# Side-chain swaps in a minibinder for a Streptomyces helix-turn-helix regulator

The target was a helix-turn-helix transcriptional regulator from Streptomyces, or possibly one domain of it.

Target sequence: MRRPHRPVPHIRPARLRDLRRSHSLTRDALAELLGCSRSTISTWETRPCLPRPRHLDRLTEIFRVPAAELVEPQGDPQTLKHARKLAGLRQEDIATVLQVKPSTYADFENGRQRVPPRWLPLLAEALQRSETELLSYRPYSRQA

Starting minibinder, 75 residues: QPPEQMTLEEGANKLVDDFDDGNFPPLDQPGLSVEEQVERQREAFEAYVERFPERHRREMRERFERIIANFKAMQ

Computed backbone of the complex, before any changes:
């Protein structure tokens, strides 16, 4: 059950790097185990983002730690981008659900366009969030 | 940080970082067998470990062998 205003989980970049190093893995080696790119590993080790659920599960298996050790549970998502990453979705996945071009969806995330009200119910369902939460997000929050 | 000031864990992590940063011969070089690549890596490691106090060498060697084992497991 999703909660309004709950913490936005994100990877703990320093902890991930320490676990990888202690397991004698280069970024290329870890990427191979996860089926992702070295640059994806680099991003996780430098920025507070949330890996897809499948990758997070694999990380907990590889390092034999609970997800709570890898993820900082603070904050609710404050942007569409964060909410999408928490849902494990690519921009193109959402664009397909909304039947729009990926560039159109990217404009919603970047704040170049407001999400039209007709899309909010479907977008909320896809992101597993309430419409009220979506309306509160930066840069979407300019309702007045 | 000078090697003599590192903990054993810091030294072992530095080895992993130096591998990760490409400071060792590449493991996927075309024209070499896996065995040849590992041997070049081992030669480089033996020179590398000489730069550290002797107390580091056992842990670093263990860590090096794990790096190589991880590489072989992916072949």
């Amino acid at each position: 059950m999703r909660r309004p205003h709950r913490p936005v989980p994100h990877i703990r970049p320093a902890r991930l790097r320490d676990l990888r190093r202690s397991h004698s893995l280069t970024r290329d080696a870890l990427a191979e185990l996860l089926g992702c790119s070295r640059s994806t590993i680099s991003t996780w080790e430098t920025r507070p983002c949330l890996p897809r659920p499948r990758h997070l599960d694999r990380l907990t298996e590889i390092f034999r730690v609970p997800a709570a050790e890898l993820v900082e549970p603070q904050g609710d998502p404050q942007t569409l981008k964060h909410a999408r990453k928490l849902a494990g979705l690519r921009q193109e996945d959402i664009a397909t659900v909304l039947q729009v071009k990926p560039s159109t969806y990217a404009d919603f995330e970047n704040g170049r366009q407001r999400v039209p009200p007709r899309w909010l119910p479907l977008l909320a369902e896809a992101l597993q969030r309430s419409e009220t939460e979506l309306l509160s997000y930066r840069p979407y929050s300019r309702q007045a | 940080q000078p090697p003599e000031q590192m903990t054993l864990e810091e030294g072992a992590n530095k080895l992993v970082d130096d591998f990760d940063d490409g400071n060792f011969p590449p493991l996927d070089q075309p024209g070499l067998s896996v065995e040849e690549q590992v041997e070049r890596q081992r030669e480089a490691f033996e020179a590398y470990v000489e730069r550290f106090p002797e107390r580091h060498r056992r842990e670093m060697r263990e860590r090096f062998e794990r790096i190589i084992a991880n590489f072989k497991a992916m072949q």

The site comprised a short target loop, S24 to T26, and the helices around it, which presented R17, R20, R21, R27 and R38. The binder faced it with helices 1 and 3.

All structures and binding outcomes here were computed, not measured. Each variant was built on and compared with the template, the best design up to that point.

## N13Y+F19Y

N13Y+F19Y was a poorer predicted binder than the starting design. In binder helix 1, N13 had rested against target R21 and F19 had grazed target T26. The double tyrosine variant could not be placed reliably, leaving the effect of each swap unresolved.

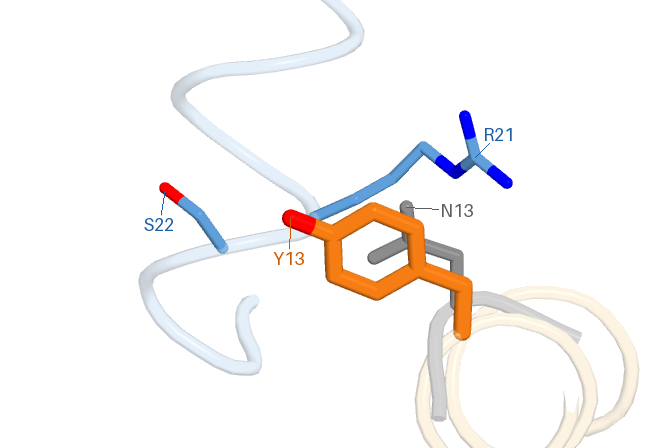
N13Y near target R21 and S22, with the old side chain gray, the new one orange and target residues blue. Here and below, any dashes link polar atoms that lie close in one sampled model; only those that persist from model to model count as bonds in the text.

## R63A+N70H

With R63A+N70H, both in helix 3, predicted affinity rose. R63 had hydrogen-bonded to target S24 and the R21 backbone, whereas alanine only brushed S24, against which binder R66 now packed. H70 kept the asparagine's contact with target L25 and its hydrogen bond to the H23 backbone, but not that to S24.

Removing a positive charge near target arginines may have helped, though neither swap was tested alone. The pair entered the template.

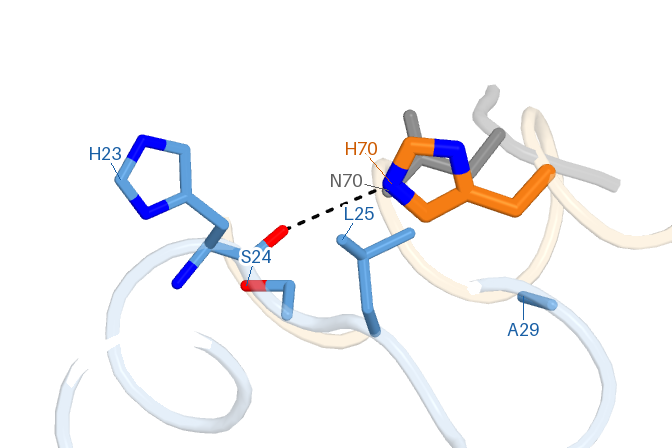
N70H beside target H23, S24, L25 and A29.

## N13P

N13P was predicted to bind more weakly. Proline scarcely reached target R21, where asparagine had packed, and binder H70 lost its hydrogen bond to the target H23 backbone. Proline lacks a backbone NH and may have distorted helix 1.

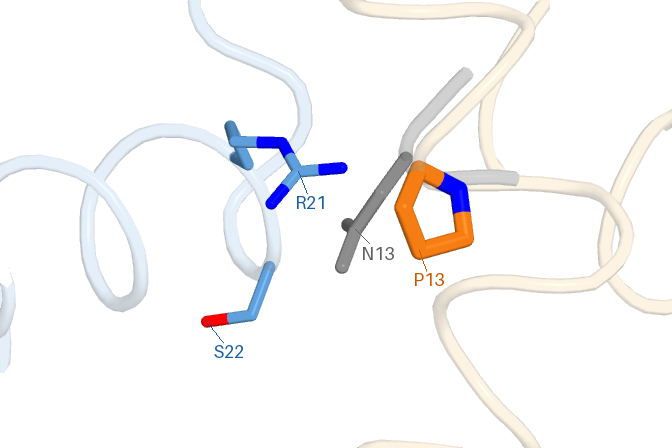
N13P near target R21 and S22.

## D17V+H70E

For D17V+H70E, computed binding went down sharply, and no dependable pose emerged. Valine could not reproduce the salt bridges from binder D17 to target R17 and R21, while glutamate replaced a ring that had lain against target L25. Either loss could have mattered.

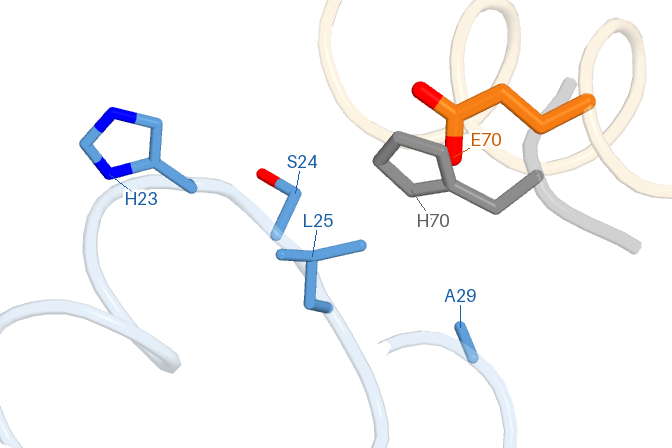
H70E overlaid on the template's pose, with target H23, S24, L25 and A29.

## F19Y

F19Y alone was expected to be a weaker binder. Both rings made only glancing contact with target T26, but binder D21 lost its salt bridge to target R27. The added hydroxyl perhaps shifted this part of helix 1.

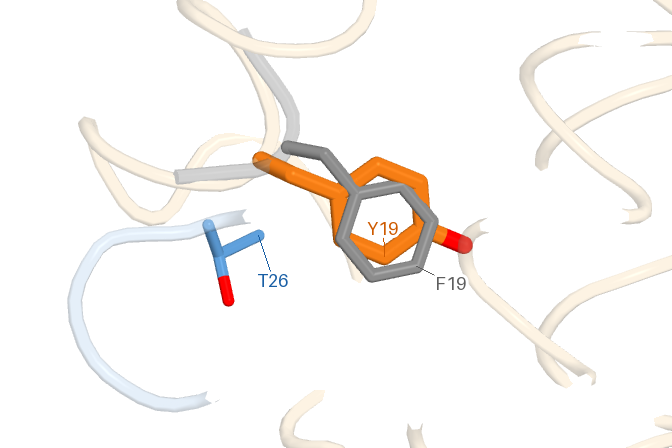
F19Y beside target T26.

## R66K

R66K was a better predicted binder and became the template. Lysine in helix 3 packed against target S24 as arginine had, with the same charge. Its slimmer tip may have suited the loop, but the contacts revealed no difference.

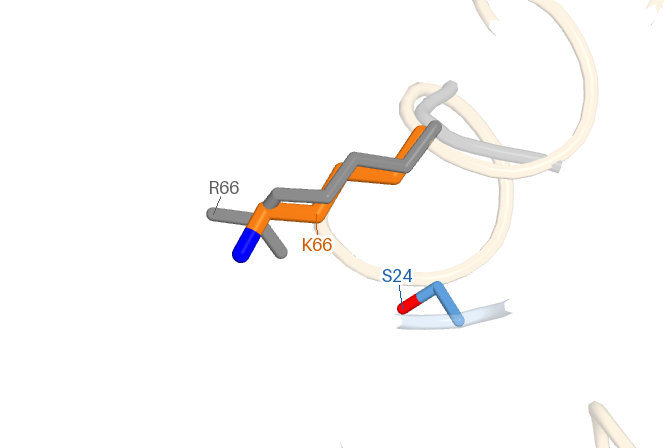
R66K beside target S24.

## Q37L

Computed binding went up with Q37L, which was carried forward. Neither side chain at this helix 2 position had a lasting contact with the target. Leucine favors helices and might have steadied the binder's fold, an inference the interface could not confirm.

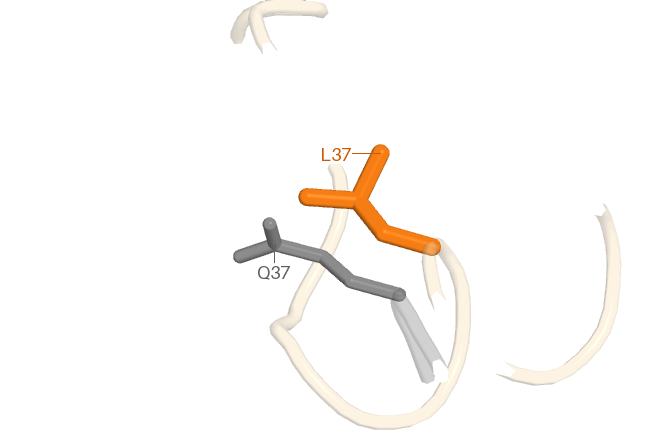
Q37L, with no target residue close enough to be drawn.

## N13P on the updated template

When N13P was tried again, predicted affinity fell steeply. Proline once more loosened the contact with target R21, and this time binder M74, in helix 3, came away from target D28. Distant losses in both backgrounds suggested a disturbance to how the whole binder sat.

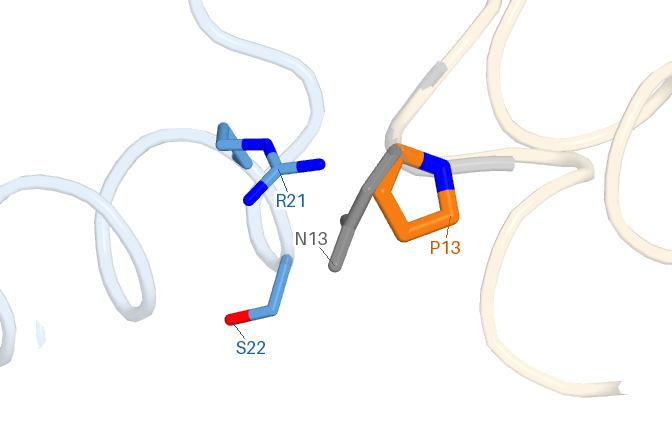
N13P with target R21 and S22.

## E43A

E43A left computed binding essentially unchanged, and the template stayed as it was. Neither glutamate nor alanine at this helix 2 position engaged the target consistently, so the lost charge had no partner there.

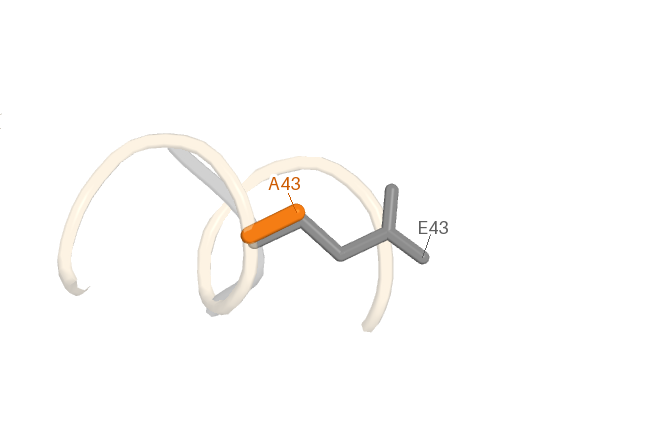
E43A, with no target residue within drawing range.

## D17S+D21L

D17S+D21L was a far poorer predicted binder, with no trustworthy placement on the target. Binder D17 had paired with target R17 and R21, and binder D21 with target R27. Neutral serine and leucine could form no such salt bridges, a likely cause, although their separate costs were unknown.

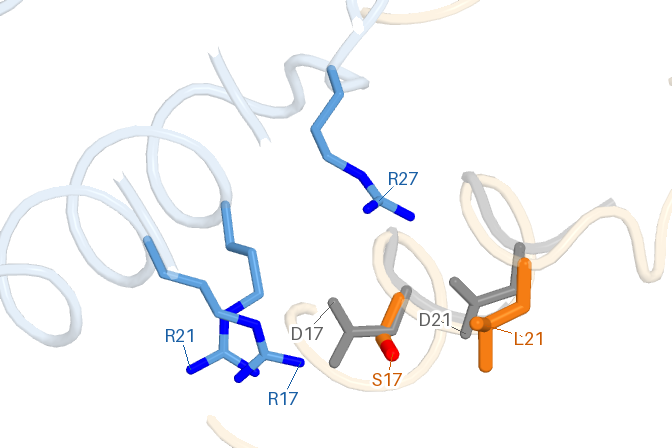
D17S and D21L overlaid on the template's pose, with target R17, R21 and R27.

## N13D+H70L

N13D+H70L was predicted to bind much more weakly. In this template, binder N13 lay against target R21, and binder H70 against target L25 and A29. An acid beside arginine and a leucine beside nonpolar residues both looked chemically reasonable, yet the complex could not be modelled with confidence, and the cause remained unclear.

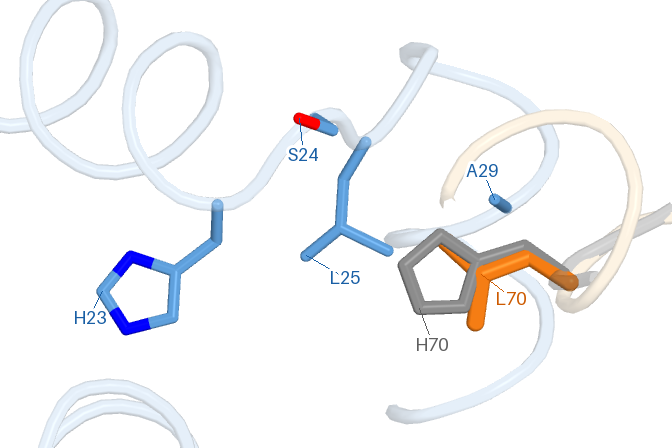
H70L overlaid on the template's pose, with target H23, S24, L25 and A29.

## F19A

Predicted affinity fell with F19A. The phenylalanine by now packed against target T26, which alanine hardly reached, and binder M74 lost contact with target D28. Since tyrosine had also lowered computed binding, the position seemed to suit a large ring without a polar tip.

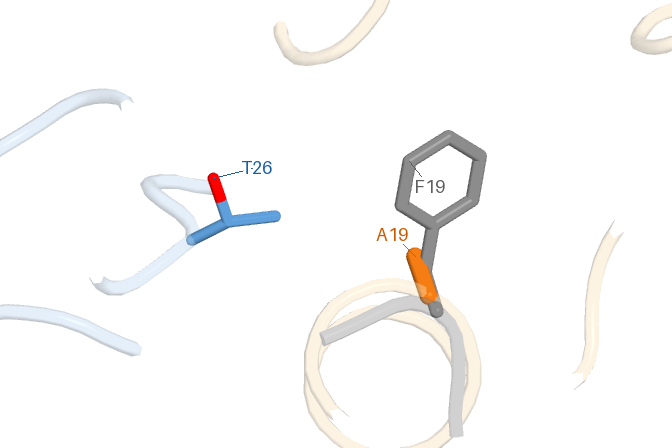
F19A beside target T26.

## D20Q+A63K

D20Q+A63K was expected to be a much weaker binder. D20, in helix 1, had formed salt bridges with target R20, R27 and R38, packed against T26 and R27, and made hydrogen bonds involving the backbone with R27 and R38. Glutamine kept some packing and hydrogen-bonded to target D28 and the R27 backbone, but formed no salt bridges.

Where A63 had only skimmed target S24, lysine hydrogen-bonded to it and to the backbone of R21 and S22. Binder D17 also gained salt bridges to target R20 and R27. The new contacts apparently did not make up for the lost acid, the added positive charge, or both.

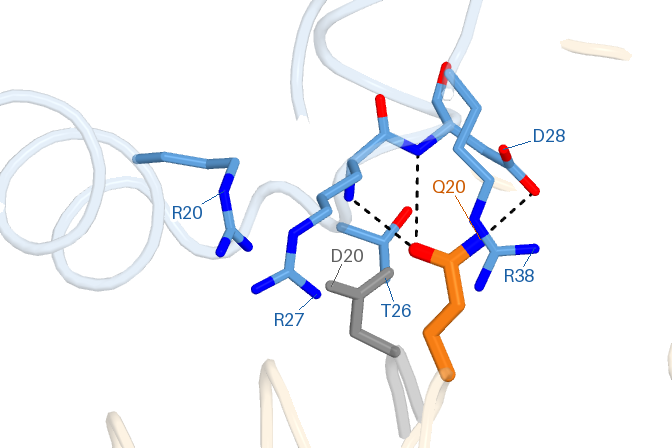
D20Q among target R20, T26, R27, D28 and R38.

## D20N

With D20N, computed binding went down drastically and the pose became uncertain. Asparagine has nearly the shape of aspartate but no charge, so this single swap pointed to the importance of a carboxylate among target R20, R27 and R38.

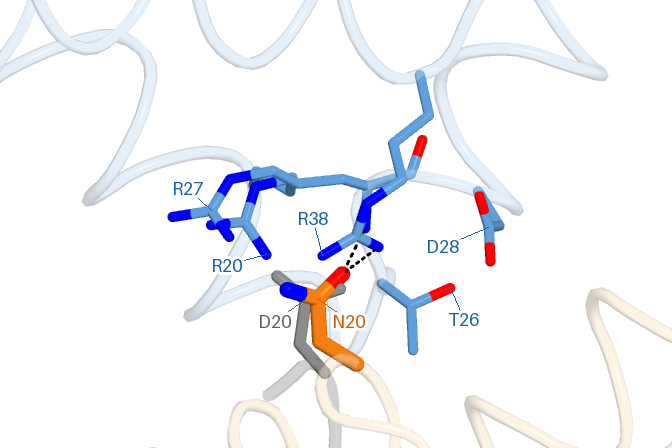
D20N among target R20, T26, R27, D28 and R38.

## K66Y

K66Y was a much poorer predicted binder. Tyrosine still packed against target S24, so the contacts did not account for the drop. The preference for lysine over both arginine and tyrosine suggested that a slender, flexible chain fitted best.

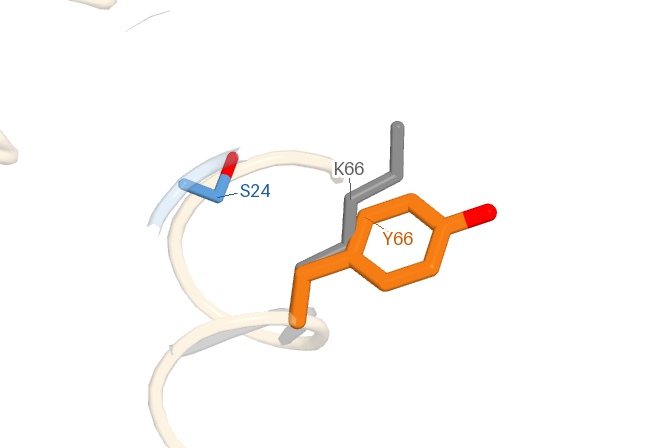
K66Y beside target S24.

## N13D+D17R

For N13D+D17R, predicted affinity fell a long way, and no reliable complex formed in the model. The swaps put a positive charge where binder D17 had paired with target R17 and R21, making repulsion plausible. The new acid at position 13, previously in contact with R21, did not rescue the variant and may have added to the loss.

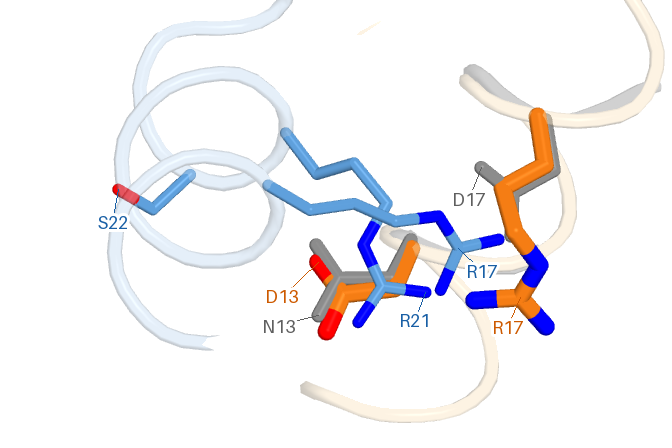
N13D and D17R overlaid on the template's pose, with target R17, R21 and S22.

## D20E

D20E was predicted to bind far more weakly. Glutamate kept the salt bridges to target R27 and R38, but lost the one to R20 and the backbone hydrogen bond with R38. Binder D21 also parted from target R27. Charge alone seemed insufficient, as an extra methylene probably put the carboxylate out of register.

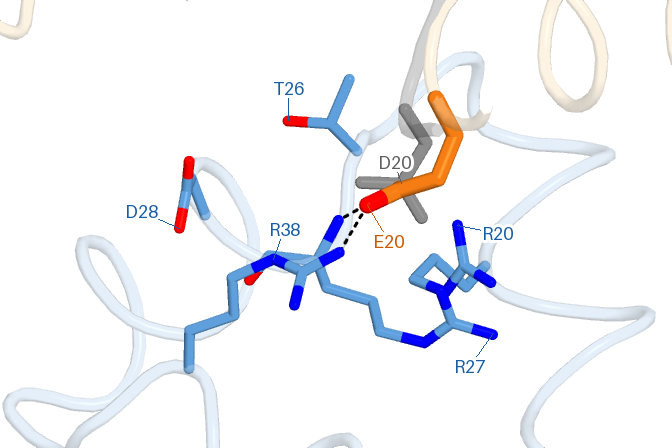
D20E among target R20, T26, R27, D28 and R38.

## A63L+M74F

A63L+M74F was expected to be a far weaker binder. Binder A63 had sat just within reach of target S24, while M74 lay across target D28, A29 and E32. Bulkier or stiffer side chains may have crowded helix 3, but without a credible pose neither swap could be singled out.

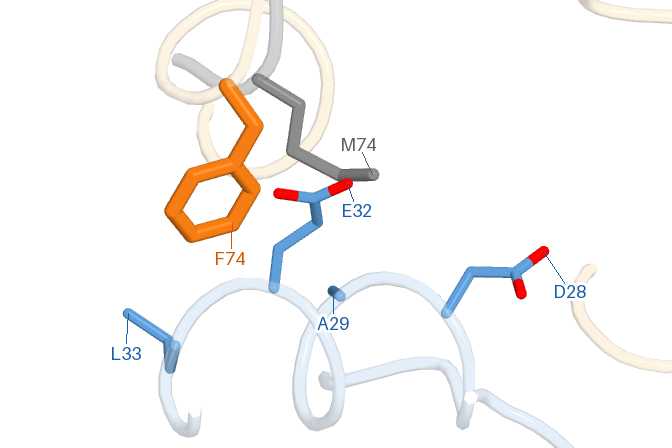
M74F near target D28, A29, E32 and L33.

## The final design

The best design carried Q37L+R63A+R66K+N70H. It was a far better predicted binder than the starting design, with a confidently modelled interface.

Final sequence: QPPEQMTLEEGANKLVDDFDDGNFPPLDQPGLSVEELVERQREAFEAYVERFPERHRREMREAFEKIIAHFKAMQ

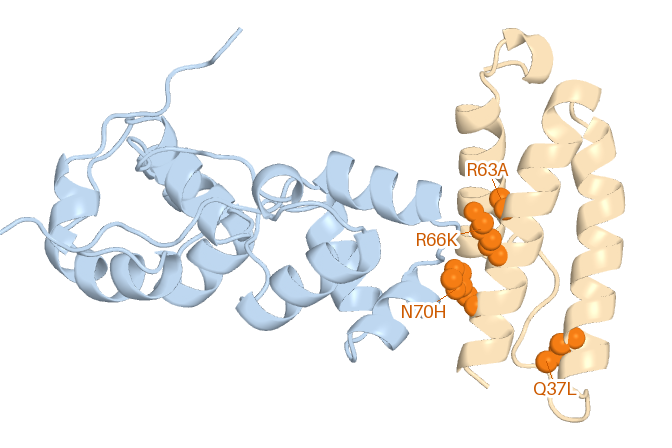
The final complex, with the target pale blue, the binder pale orange and side chains that differ from the start as orange spheres.

## What the target wants from a binder

The predictions favored an acidic face on binder helix 1, matched to the target's arginines. The clearest case was D20, between target R20, R27 and R38, where both the charge and the length of aspartate appeared necessary. Binder D17 paired with target R17 and R21, and binder D21 with target R27, although these acids were replaced only in double swaps. Around them, binder N13 and V16 rested on target R21, and binder F19 on target T26.

On helix 3, the predictions favored close packing along the target's loop and the helix after it: K66 and I67 against target S24, H70 against L25 and A29, and M74 against D28, A29 and E32. A small alanine at binder position 63 was favored together with H70. Away from the interface, leucine was preferred to glutamine at position 37, while position 43 tolerated alanine.

The swaps to avoid, on these predictions, were proline at binder position 13, tyrosine or alanine at 19, asparagine or glutamate at 20, and tyrosine at 66. Evidence from paired swaps also argued, less firmly, against removing or reversing the charge at 17, removing it at 21, and enlarging position 63.